# A helical minibinder against an RrF2 family regulator

The binder covers a largely hydrophobic surface of an RrF2 family transcriptional regulator from Thermanaerothrix, formed by the amino-terminal segment and by helices and loops later in the chain. The binder itself has 76 residues, arranged as two helices joined by a loop. All structures here are computed, and every effect comes from comparing predicted interfaces, with nothing measured.

Target sequence: MLKISRRFDYGLQIMLALAKTGDHPIATAVLSRNLDIPLPFMHQIAHTLMQKGLIKTIPGPRGGIRLNRSPDSINLREIMEALEGPIHLSPCLESANACPHRETCVYLPVWASLQDAINRALQSLTLEKLASQGPQQILREMHAWRSQLEICQPEAAG

Starting binder sequence: MSEEEELLEMYKEAVEYFLEYMEEELEKLEELLKSNKNNPKAFRIIKAFYKMFIEYGKDMLELLERKIKKMRRRKQ

This is the structural model for those sequences.
Amino acid sequence: MLKISRRFDYGLQIMLALAKTGDHPIATAVLSRNLDIPLPFMHQIAHTLMQKGLIKTIPGPRGGIRLNRSPDSINLREIMEALEGPIHLSPCLESANACPHRETCVYLPVWASLQDAINRALQSLTLEKLASQGPQQILREMHAWRSQLEICQPEAAG
Amino acid sequence: MSEEEELLEMYKEAVEYFLEYMEEELEKLEELLKSNKNNPKAFRIIKAFYKMFIEYGKDMLELLERKIKKMRRRKQ
């Protein structure tokens, strides 16, 4: 489900900081101090982000971590799924075998429609936008996105 | 009750469950924000996201309720 945890907050802060420094790697100890993130958590979160291909390590005394892809190619959905796991509104959406009545489940089209809307909204927020735009501009984008959501999807699913 | 009406009631029930979940998650987020005096940009964005989807779910509920009410009036 759509989860907000200290792990996600720390992970997003790390990604935002890396987006603002461009190609220059930052030592994890420096990030830990600058973001007020305990170093053990910093190492755990960085390891997760690296495993998911969002950051990479640069070895050596002037090394550290940096983004593995351009900020405009990384979106909020990817960051959230890396840190919190796949987003599923219902057990029936988790796998083909998660719901014993999946083929006849009348609720599945509604859950799928809501899940799709959430995924598209999260995908529209790139790391570049999150790092470069002020809070008011991001809020305006989210309000505009809401007005574009399709409200009549349950009828189409039937 | 017709099959169409029954299906719309089930859709309404699924949306009501979604709203209940999102409102509970929003309350948890607001408690986290109280414990963090420097509300980071990430939390404000995600809070707006929860609020947007709660409003979306309420809009869906209203549409479903109007359709069900319209169907029942035609039978009167």

Each candidate is made from the best design so far. Substitutions are always in the binder and carry forward only where stated.

## The face of the second helix

The first candidate combines Phe43→Arg, Met52→Phe and Glu55→Asp in the second helix. The original residues have no assignable contacts, because the starting design cannot be placed reliably on the target. The candidate is predicted to bind far better, and all three substitutions are kept. Arg43 forms a salt bridge with target Asp9, Asp55 hydrogen-bonds to target His143, and Phe52 lies against target Ala121, Met142, His143, Trp145 and Arg146. The ring plausibly supplies an anchor, although the three contributions cannot be separated.

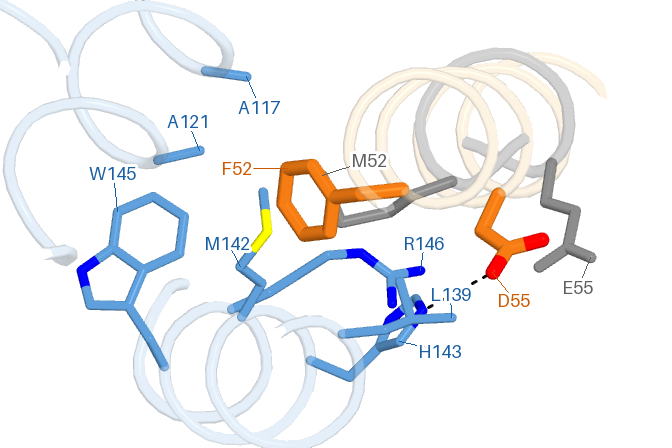
Met52→Phe and Glu55→Asp near target Ala121, Met142, His143 and Trp145, with old side chains gray, new ones orange and target residues blue. Dashes in these pictures mark polar contacts in a single prediction; the text goes by what most predictions agree on, which may be fewer bonds.

Next come Leu7→Phe, Ile46→Leu and Tyr50→Leu. In the first helix, Leu7 grazes target Val106; in the second, Ile46 meets target Ile4, Phe8 and Asp9, and Tyr50 meets target Ile4. Predicted binding is essentially unchanged, and the substitutions are not kept. Phe7 reaches target Val110 and Cys152 through Pro154, Leu46 exchanges target Asp9 for Leu12, and Leu50 retains target Ile4. Hydrophobic gains and losses may balance.

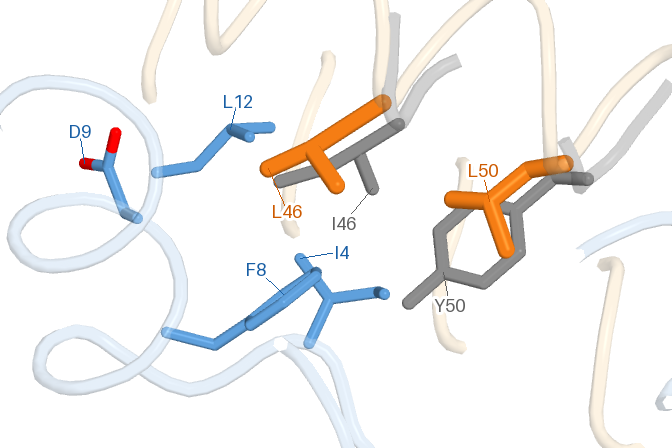
Ile46→Leu and Tyr50→Leu beside target Ile4, Phe8, Asp9 and Leu12.

Phe49→Asp is paired with Tyr50→Phe. Phe49 rests against target Leu76, Leu122 and Met142, and Tyr50 against target Ile4. This candidate scores far below the best design so far and has no dependable placement. Burying a carboxylate among hydrophobic side chains is a likely cost, though the missing tyrosine hydroxyl could also matter.

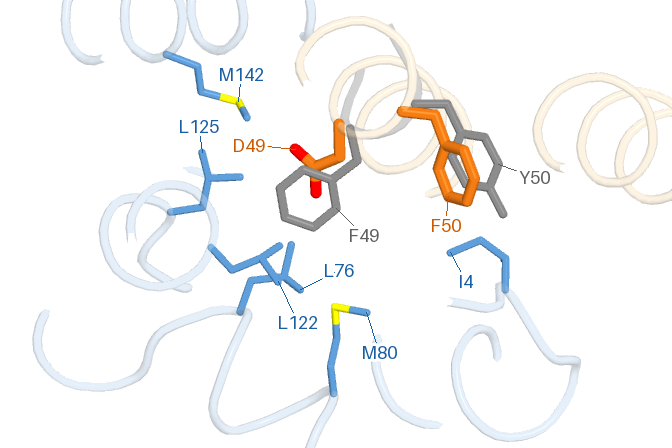
Phe49→Asp and Tyr50→Phe among target Ile4, Leu76, Met80, Leu122 and Met142.

Arg44→Leu alters a residue lying on target Pro135, while Phe53→Pro replaces a ring touching target Leu2 and Ile118. The pair is predicted to boost binding greatly and is carried forward. Leu44 keeps target Pro135, and Pro53 keeps only target Ile118. Binder Asn39 gains a hydrogen bond to target Gln13 and binder Glu4 meets target Pro154, while binder Arg43 loses its salt bridge. Proline usually disrupts helices, but here a bend or a smaller side chain may let the binder settle differently.

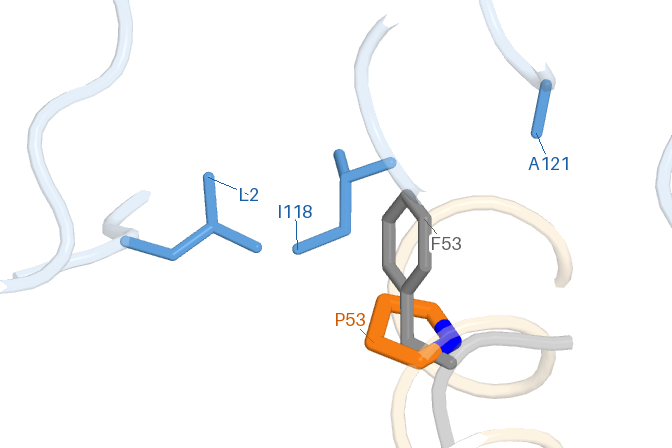
Phe53→Pro beside target Leu2, Ile118 and Ala121.

## The two ends of the interface

Leu7→Met changes a single residue early in the first helix, in contact with target Val106 and Pro154. The candidate is predicted to bind worse. Met7 finds no lasting partner, and binder Glu4 also loses target Pro154. The more flexible methionine may hold this end less steadily.

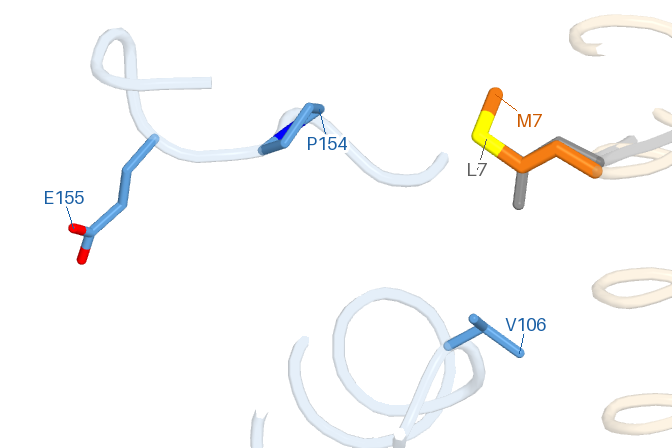
Leu7→Met near target Val106, Pro154 and Glu155.

Nearer the binder's loop, a candidate carries Leu32→Asn, Ile46→Thr and Phe49→Tyr. Leu32 brushes target Arg6, Ile46 covers target Ile4, Phe8 and Asp9, and Phe49 now sits among target Leu2, Ile4, Met80 and Leu122. Together the substitutions are predicted to diminish binding sharply. Asn32 has no stable contact, Thr46 retains only target Ile4, and Tyr49 keeps the same neighbors. Reduced packing and added hydroxyls probably suit this nonpolar patch poorly.

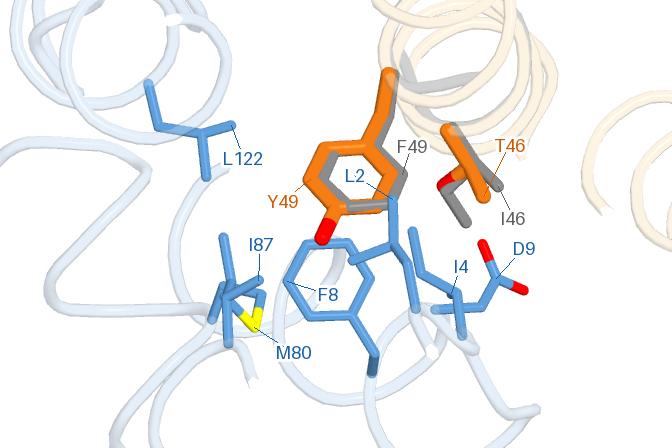
Phe49→Tyr and Ile46→Thr against target Leu2, Ile4, Phe8, Met80 and Leu122.

Tyr11→Phe, Asn36→Gly and Ala42→Met involve both ends. In the first helix, Tyr11 contacts target Pro109, Val110 and Cys152 and hydrogen-bonds to the backbone of target Gln153. Loop residue Asn36 hydrogen-bonds to target Asp9, and Ala42 fits against target Leu12 and Gln13. The candidate is predicted to bind far worse, and its position becomes uncertain. Removal of two hydrogen-bonding groups, or crowding at position 42, could be responsible.

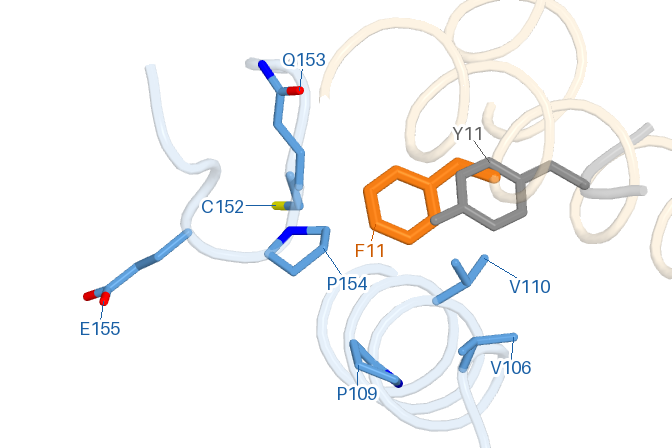
Tyr11→Phe near target Pro109, Val110, Cys152 and Gln153.

## Aromatic side chains along both helices

Tyr56→Ala replaces a second-helix ring that lies against target Leu114, Ala117, Arg146 and Leu149. The result scores far below the best design so far. Ala56 only skims target Leu114 and Leu149. Because the substitution is made alone, it isolates this position, where a longer side chain seems necessary to reach the target surface.

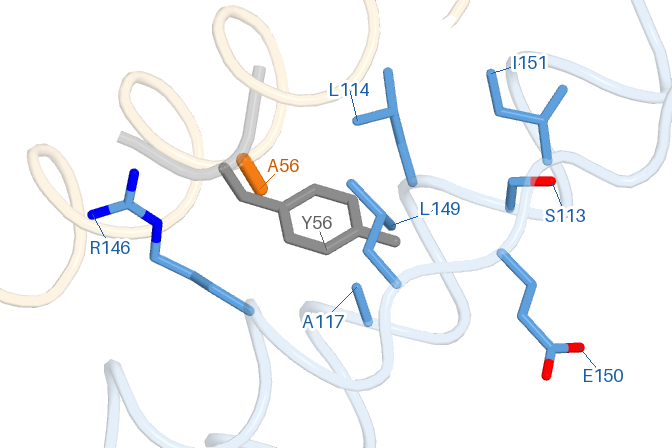
Tyr56→Ala facing target Leu114, Ala117, Arg146 and Leu149.

Three tyrosines change in Tyr11→Arg, Tyr21→Lys and Tyr56→Lys. Tyr11 and Tyr56 have the contacts just described, while Tyr21 covers target Met1 and Leu2 and hydrogen-bonds to the latter's backbone. The set is predicted to diminish binding greatly. Lys21 hardly reaches target Met1, although Arg11 and Lys56 hydrogen-bond to the target backbone at Val106 and Leu149, respectively. These bonds apparently do not offset exchanging rings for positive charges beside mostly nonpolar residues.

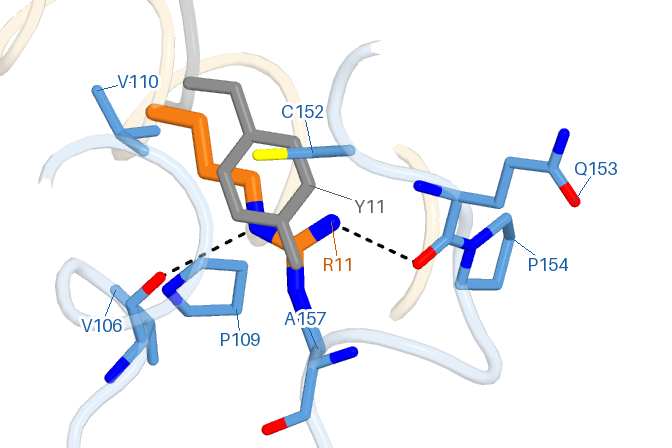
Tyr11→Arg beside target Val106, Pro109, Val110 and Gln153.

Tyr11→Phe returns with Leu32→Lys, altering the residue bonded to target Gln153 and one that grazes target Arg6. The candidate is predicted to bind much worse. Phe11 retains only target Val110, and Lys32 has no consistent partner. The tyrosine hydroxyl may help position its ring, but lysine near the target's arginine could also be unfavorable.

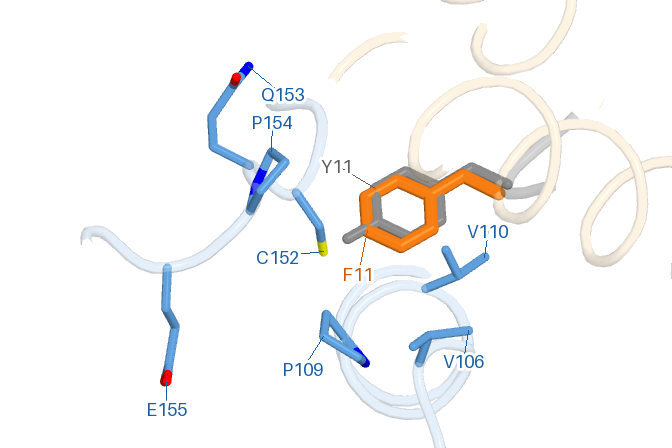
Tyr11→Phe with target Val106, Pro109, Val110 and Gln153.

Another candidate joins Ala14→Val, Phe18→Leu and Lys67→Tyr. In the first helix, Ala14 nestles against target Tyr107, Val110 and Trp111, and Phe18 against target Met1, Leu89, Trp111 and Leu114; Lys67, in the second, just reaches target Gln153. It scores far below the best design so far, and no reliable complex emerges. Valine may crowd a tight site while leucine underfills a larger one.

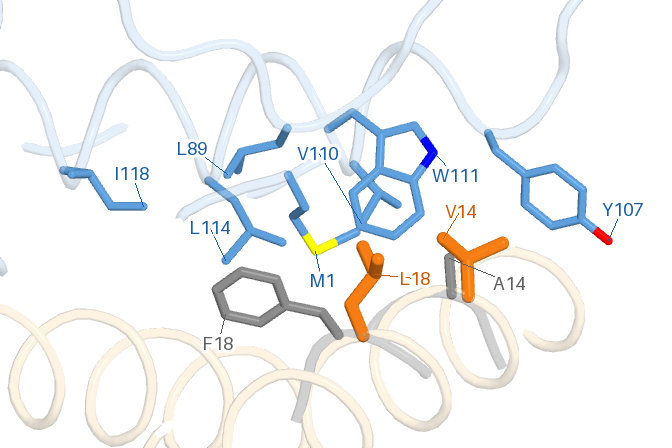
Phe18→Leu and Ala14→Val, overlaid on the earlier design's pose, near target Met1, Tyr107, Trp111 and Leu114.

Phe49→Leu and Tyr56→Trp resize two second-helix residues, the first touching target Leu2, Ile4, Met80 and Leu122, the second target Leu114, Ala117, Arg146 and Leu149. This design is predicted to bind far worse. Leu49 gains target Phe8 but gives up Leu2 and Leu122. Trp56 leaves target Leu114 and Leu149 for Ile118 and Trp145, and binder Asp55 loses its hydrogen bond to target His143. The bulky indole may displace its neighbors, though either substitution could contribute.

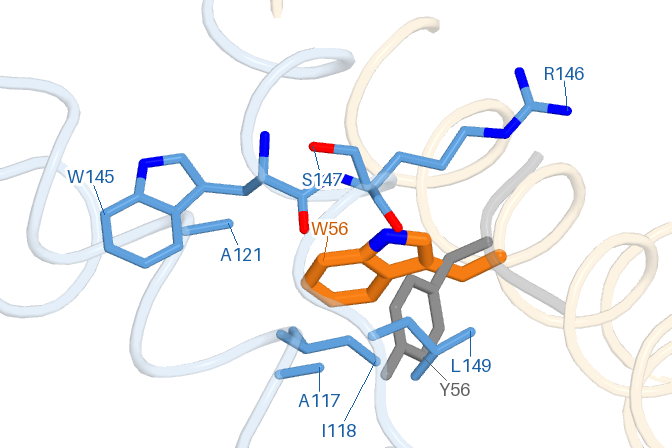
Tyr56→Trp among target Ala117, Ile118, Trp145 and Arg146.

## The middle of the second helix and its surroundings

Tyr21→Glu, Ala48→Val and Phe49→Ile come together. Tyr21 lies over target Met1 and Leu2, Ala48 lightly touches target Ile138, Leu139 and Met142, and Phe49 occupies the pocket around target Met80. The candidate scores above the best design so far and replaces it. Val48 engages target Pro135, Ile138 and Leu139, while Ile49 contacts target Ile4, Phe8, Leu76, Met80 and Leu122. Glu21 keeps only target Met1, and binder Glu25 now meets target Lys3. A closer fit along the second helix may outweigh the lost tyrosine contacts.

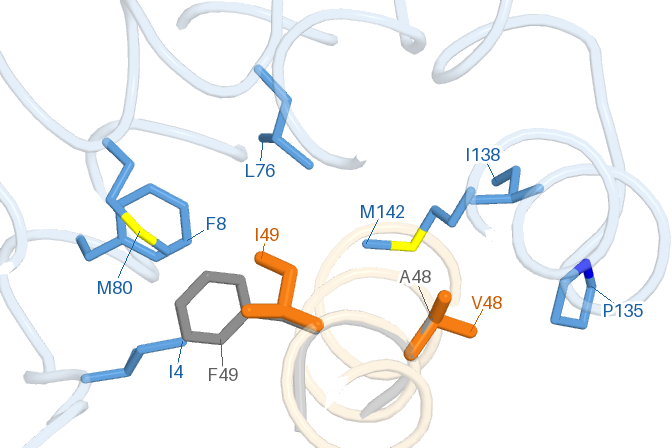
Phe49→Ile and Ala48→Val near target Ile4, Phe8, Leu76, Met80, Pro135 and Ile138.

The next substitutions are Lys51→Gln, Pro53→Leu and Tyr56→Leu. Lys51 touches target Leu139, Pro53 target Ile118, and Tyr56 target Leu114, Ala117 and Leu149. The candidate scores about level with the best design so far, which stays in place. Gln51 mostly withdraws, Leu53 adds target Leu2, and Leu56 keeps the tyrosine's partners while adding target Ile118 and Arg146. In this combination, leucine appears able to supply the packing at position 56, and proline at 53 is dispensable.

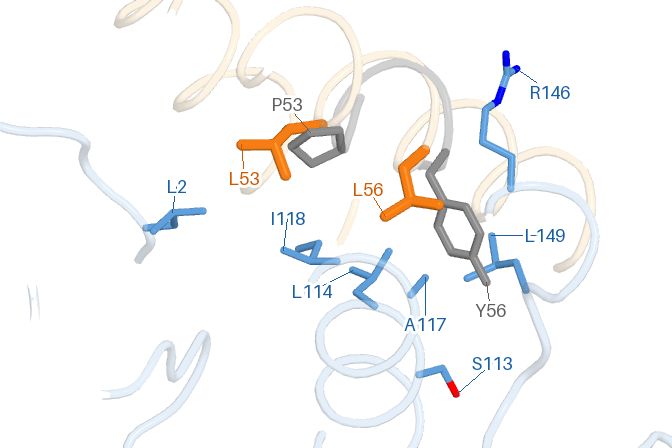
Tyr56→Leu and Pro53→Leu beside target Leu2, Leu114, Ala117, Ile118 and Leu149.

Val48→Asn places a polar amide where valine contacts target Pro135, Ile138 and Leu139. This substitution is predicted to boost binding and is kept. Asn48 hydrogen-bonds to the backbone of target Pro135 while staying against target Leu139, and binder Ile46 gains target Leu12. The likely explanation is that this seemingly hydrophobic site offers a backbone carbonyl, to which valine's side chain cannot donate a hydrogen bond.

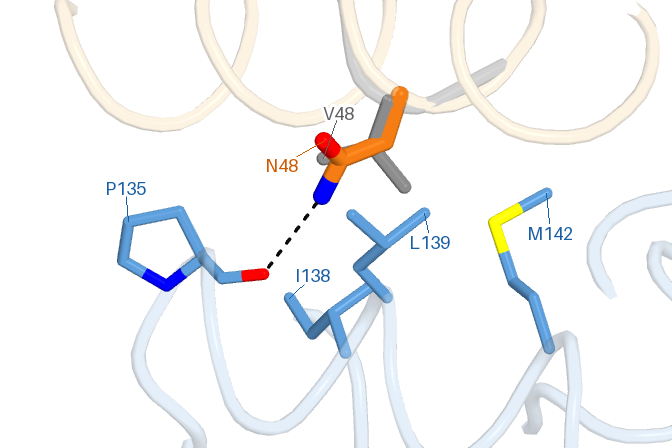
Val48→Asn beside target Pro135, Ile138, Leu139 and Met142.

Leu7→Phe, Asn48→Leu and Leu63→Trp alter that asparagine and two peripheral leucines: Leu7 brushes target Val106 and Ala157, and Leu63 target Ile151. The candidate is predicted to bind far worse. Phe7 meets target Pro154, Trp63 meets target Ile151 and Gln153, and Leu48 rests on target Ile138 and Leu139 without the backbone bond. Extra packing at the edge seemingly cannot replace that bond, and the larger rings may carry their own costs.

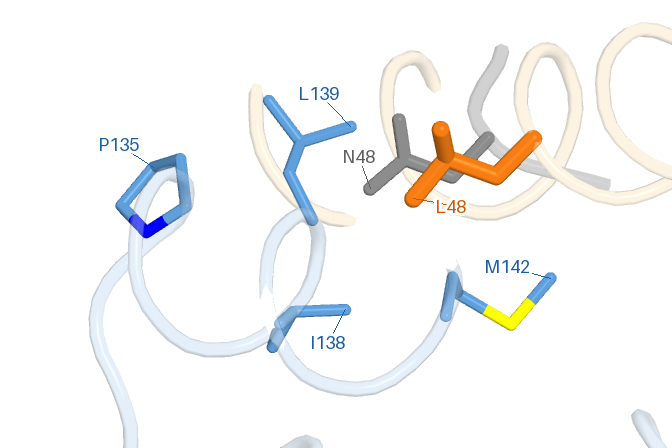
Asn48→Leu facing target Pro135, Ile138 and Leu139.

Leu8→Trp, Leu32→Ile and Asn48→Ile follow. Leu8 skims target Pro154, Leu32 now contacts target Arg6 and hydrogen-bonds to it through the binder backbone, and Asn48 bonds to target Pro135. These substitutions are predicted to diminish binding. Trp8 spreads over target Ile151, Gln153 and Pro154, Ile32 shifts to target Ser5, and Ile48 contacts target Pro135, Ile138 and Leu139. The two lost hydrogen bonds plausibly outweigh the added packing.

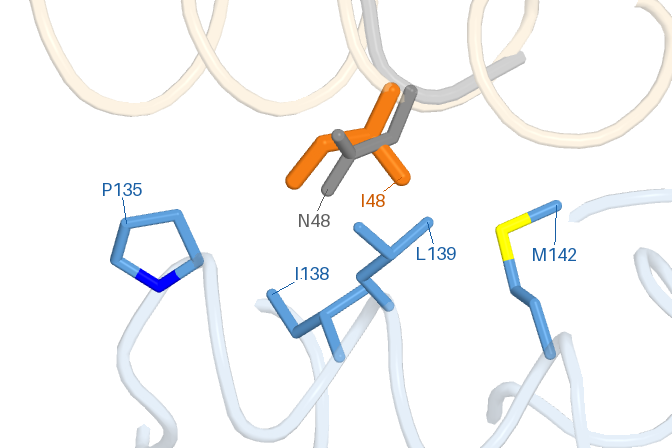
Asn48→Ile near target Pro135, Ile138 and Leu139.

Leu7→Ile, Glu25→Arg and Tyr56→Lys involve both helices. Leu7 lies at the fringe of target Val106 and Ala157, Glu25 touches target Lys3, and Tyr56 contacts target Leu114, Ala117, Trp145 and Arg146. The candidate scores far below the best design so far and cannot be positioned with confidence. Repulsion from target Lys3 and Arg146 is a possible cause, as is poorer hydrophobic packing at position 56.

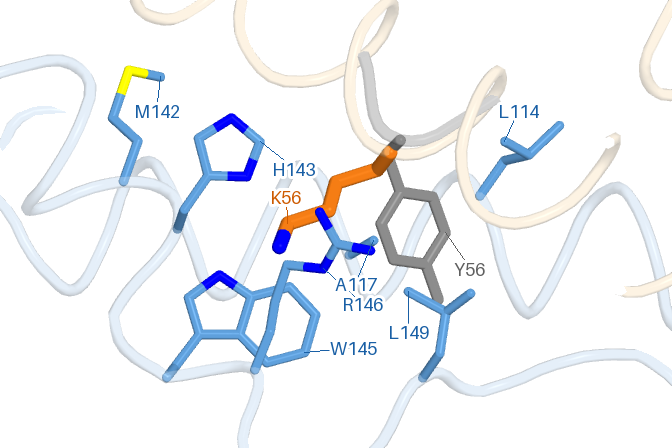
Tyr56→Lys, overlaid on the earlier design's pose, near target Leu114, Ala117, Trp145 and Arg146.

## The interface as a whole

The best design overall is the Val48→Asn candidate, which has a confidently modelled interface and is predicted to bind far better than the start. Its new residues are Glu21, Arg43, Leu44, Asn48, Ile49, Phe52, Pro53 and Asp55.

Final binder sequence: MSEEEELLEMYKEAVEYFLEEMEEELEKLEELLKSNKNNPKARLIIKNIYKFPIDYGKDMLELLERKIKKMRRRKQ

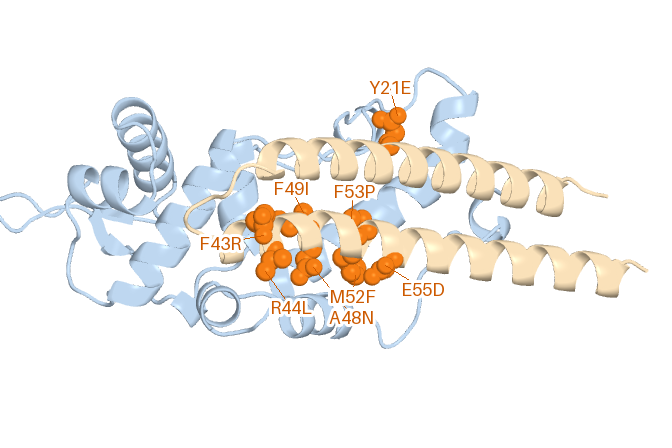
The final complex, with the target pale blue, the binder pale orange and side chains that differ from the start as orange spheres.

The predictions favor a second helix with a closely fitted hydrophobic face. Binder Ile45, Ile46 and Ile49 cover the patch containing target Ile4, Phe8, Leu12 and Met80, and binder Phe52 sits among target Ala121, Met142 and Trp145. Binder position 56 calls for a substantial, uncharged side chain against target Leu114, with tyrosine retained and leucine tolerated in one combination. On the first helix, the predictions favor keeping Tyr11, a small Ala14 and an aromatic Phe18, with leucine preferred over methionine at position 7.

Polar groups are favored where they have specific partners, most clearly binder Asn48 at the backbone of target Pro135. In the final model, binder Lys41 and Tyr50 also hydrogen-bond to the target backbone, while binder Asp55 and Asp59 pair with target His143 and Arg146, respectively.

The predictions disfavor alanine at binder position 56. Less certainly, because the substitutions come in groups, they also disfavor polar side chains at 46 and 49, lysine or tryptophan at 56, and trading the Asn48 hydrogen bond for added hydrophobic bulk.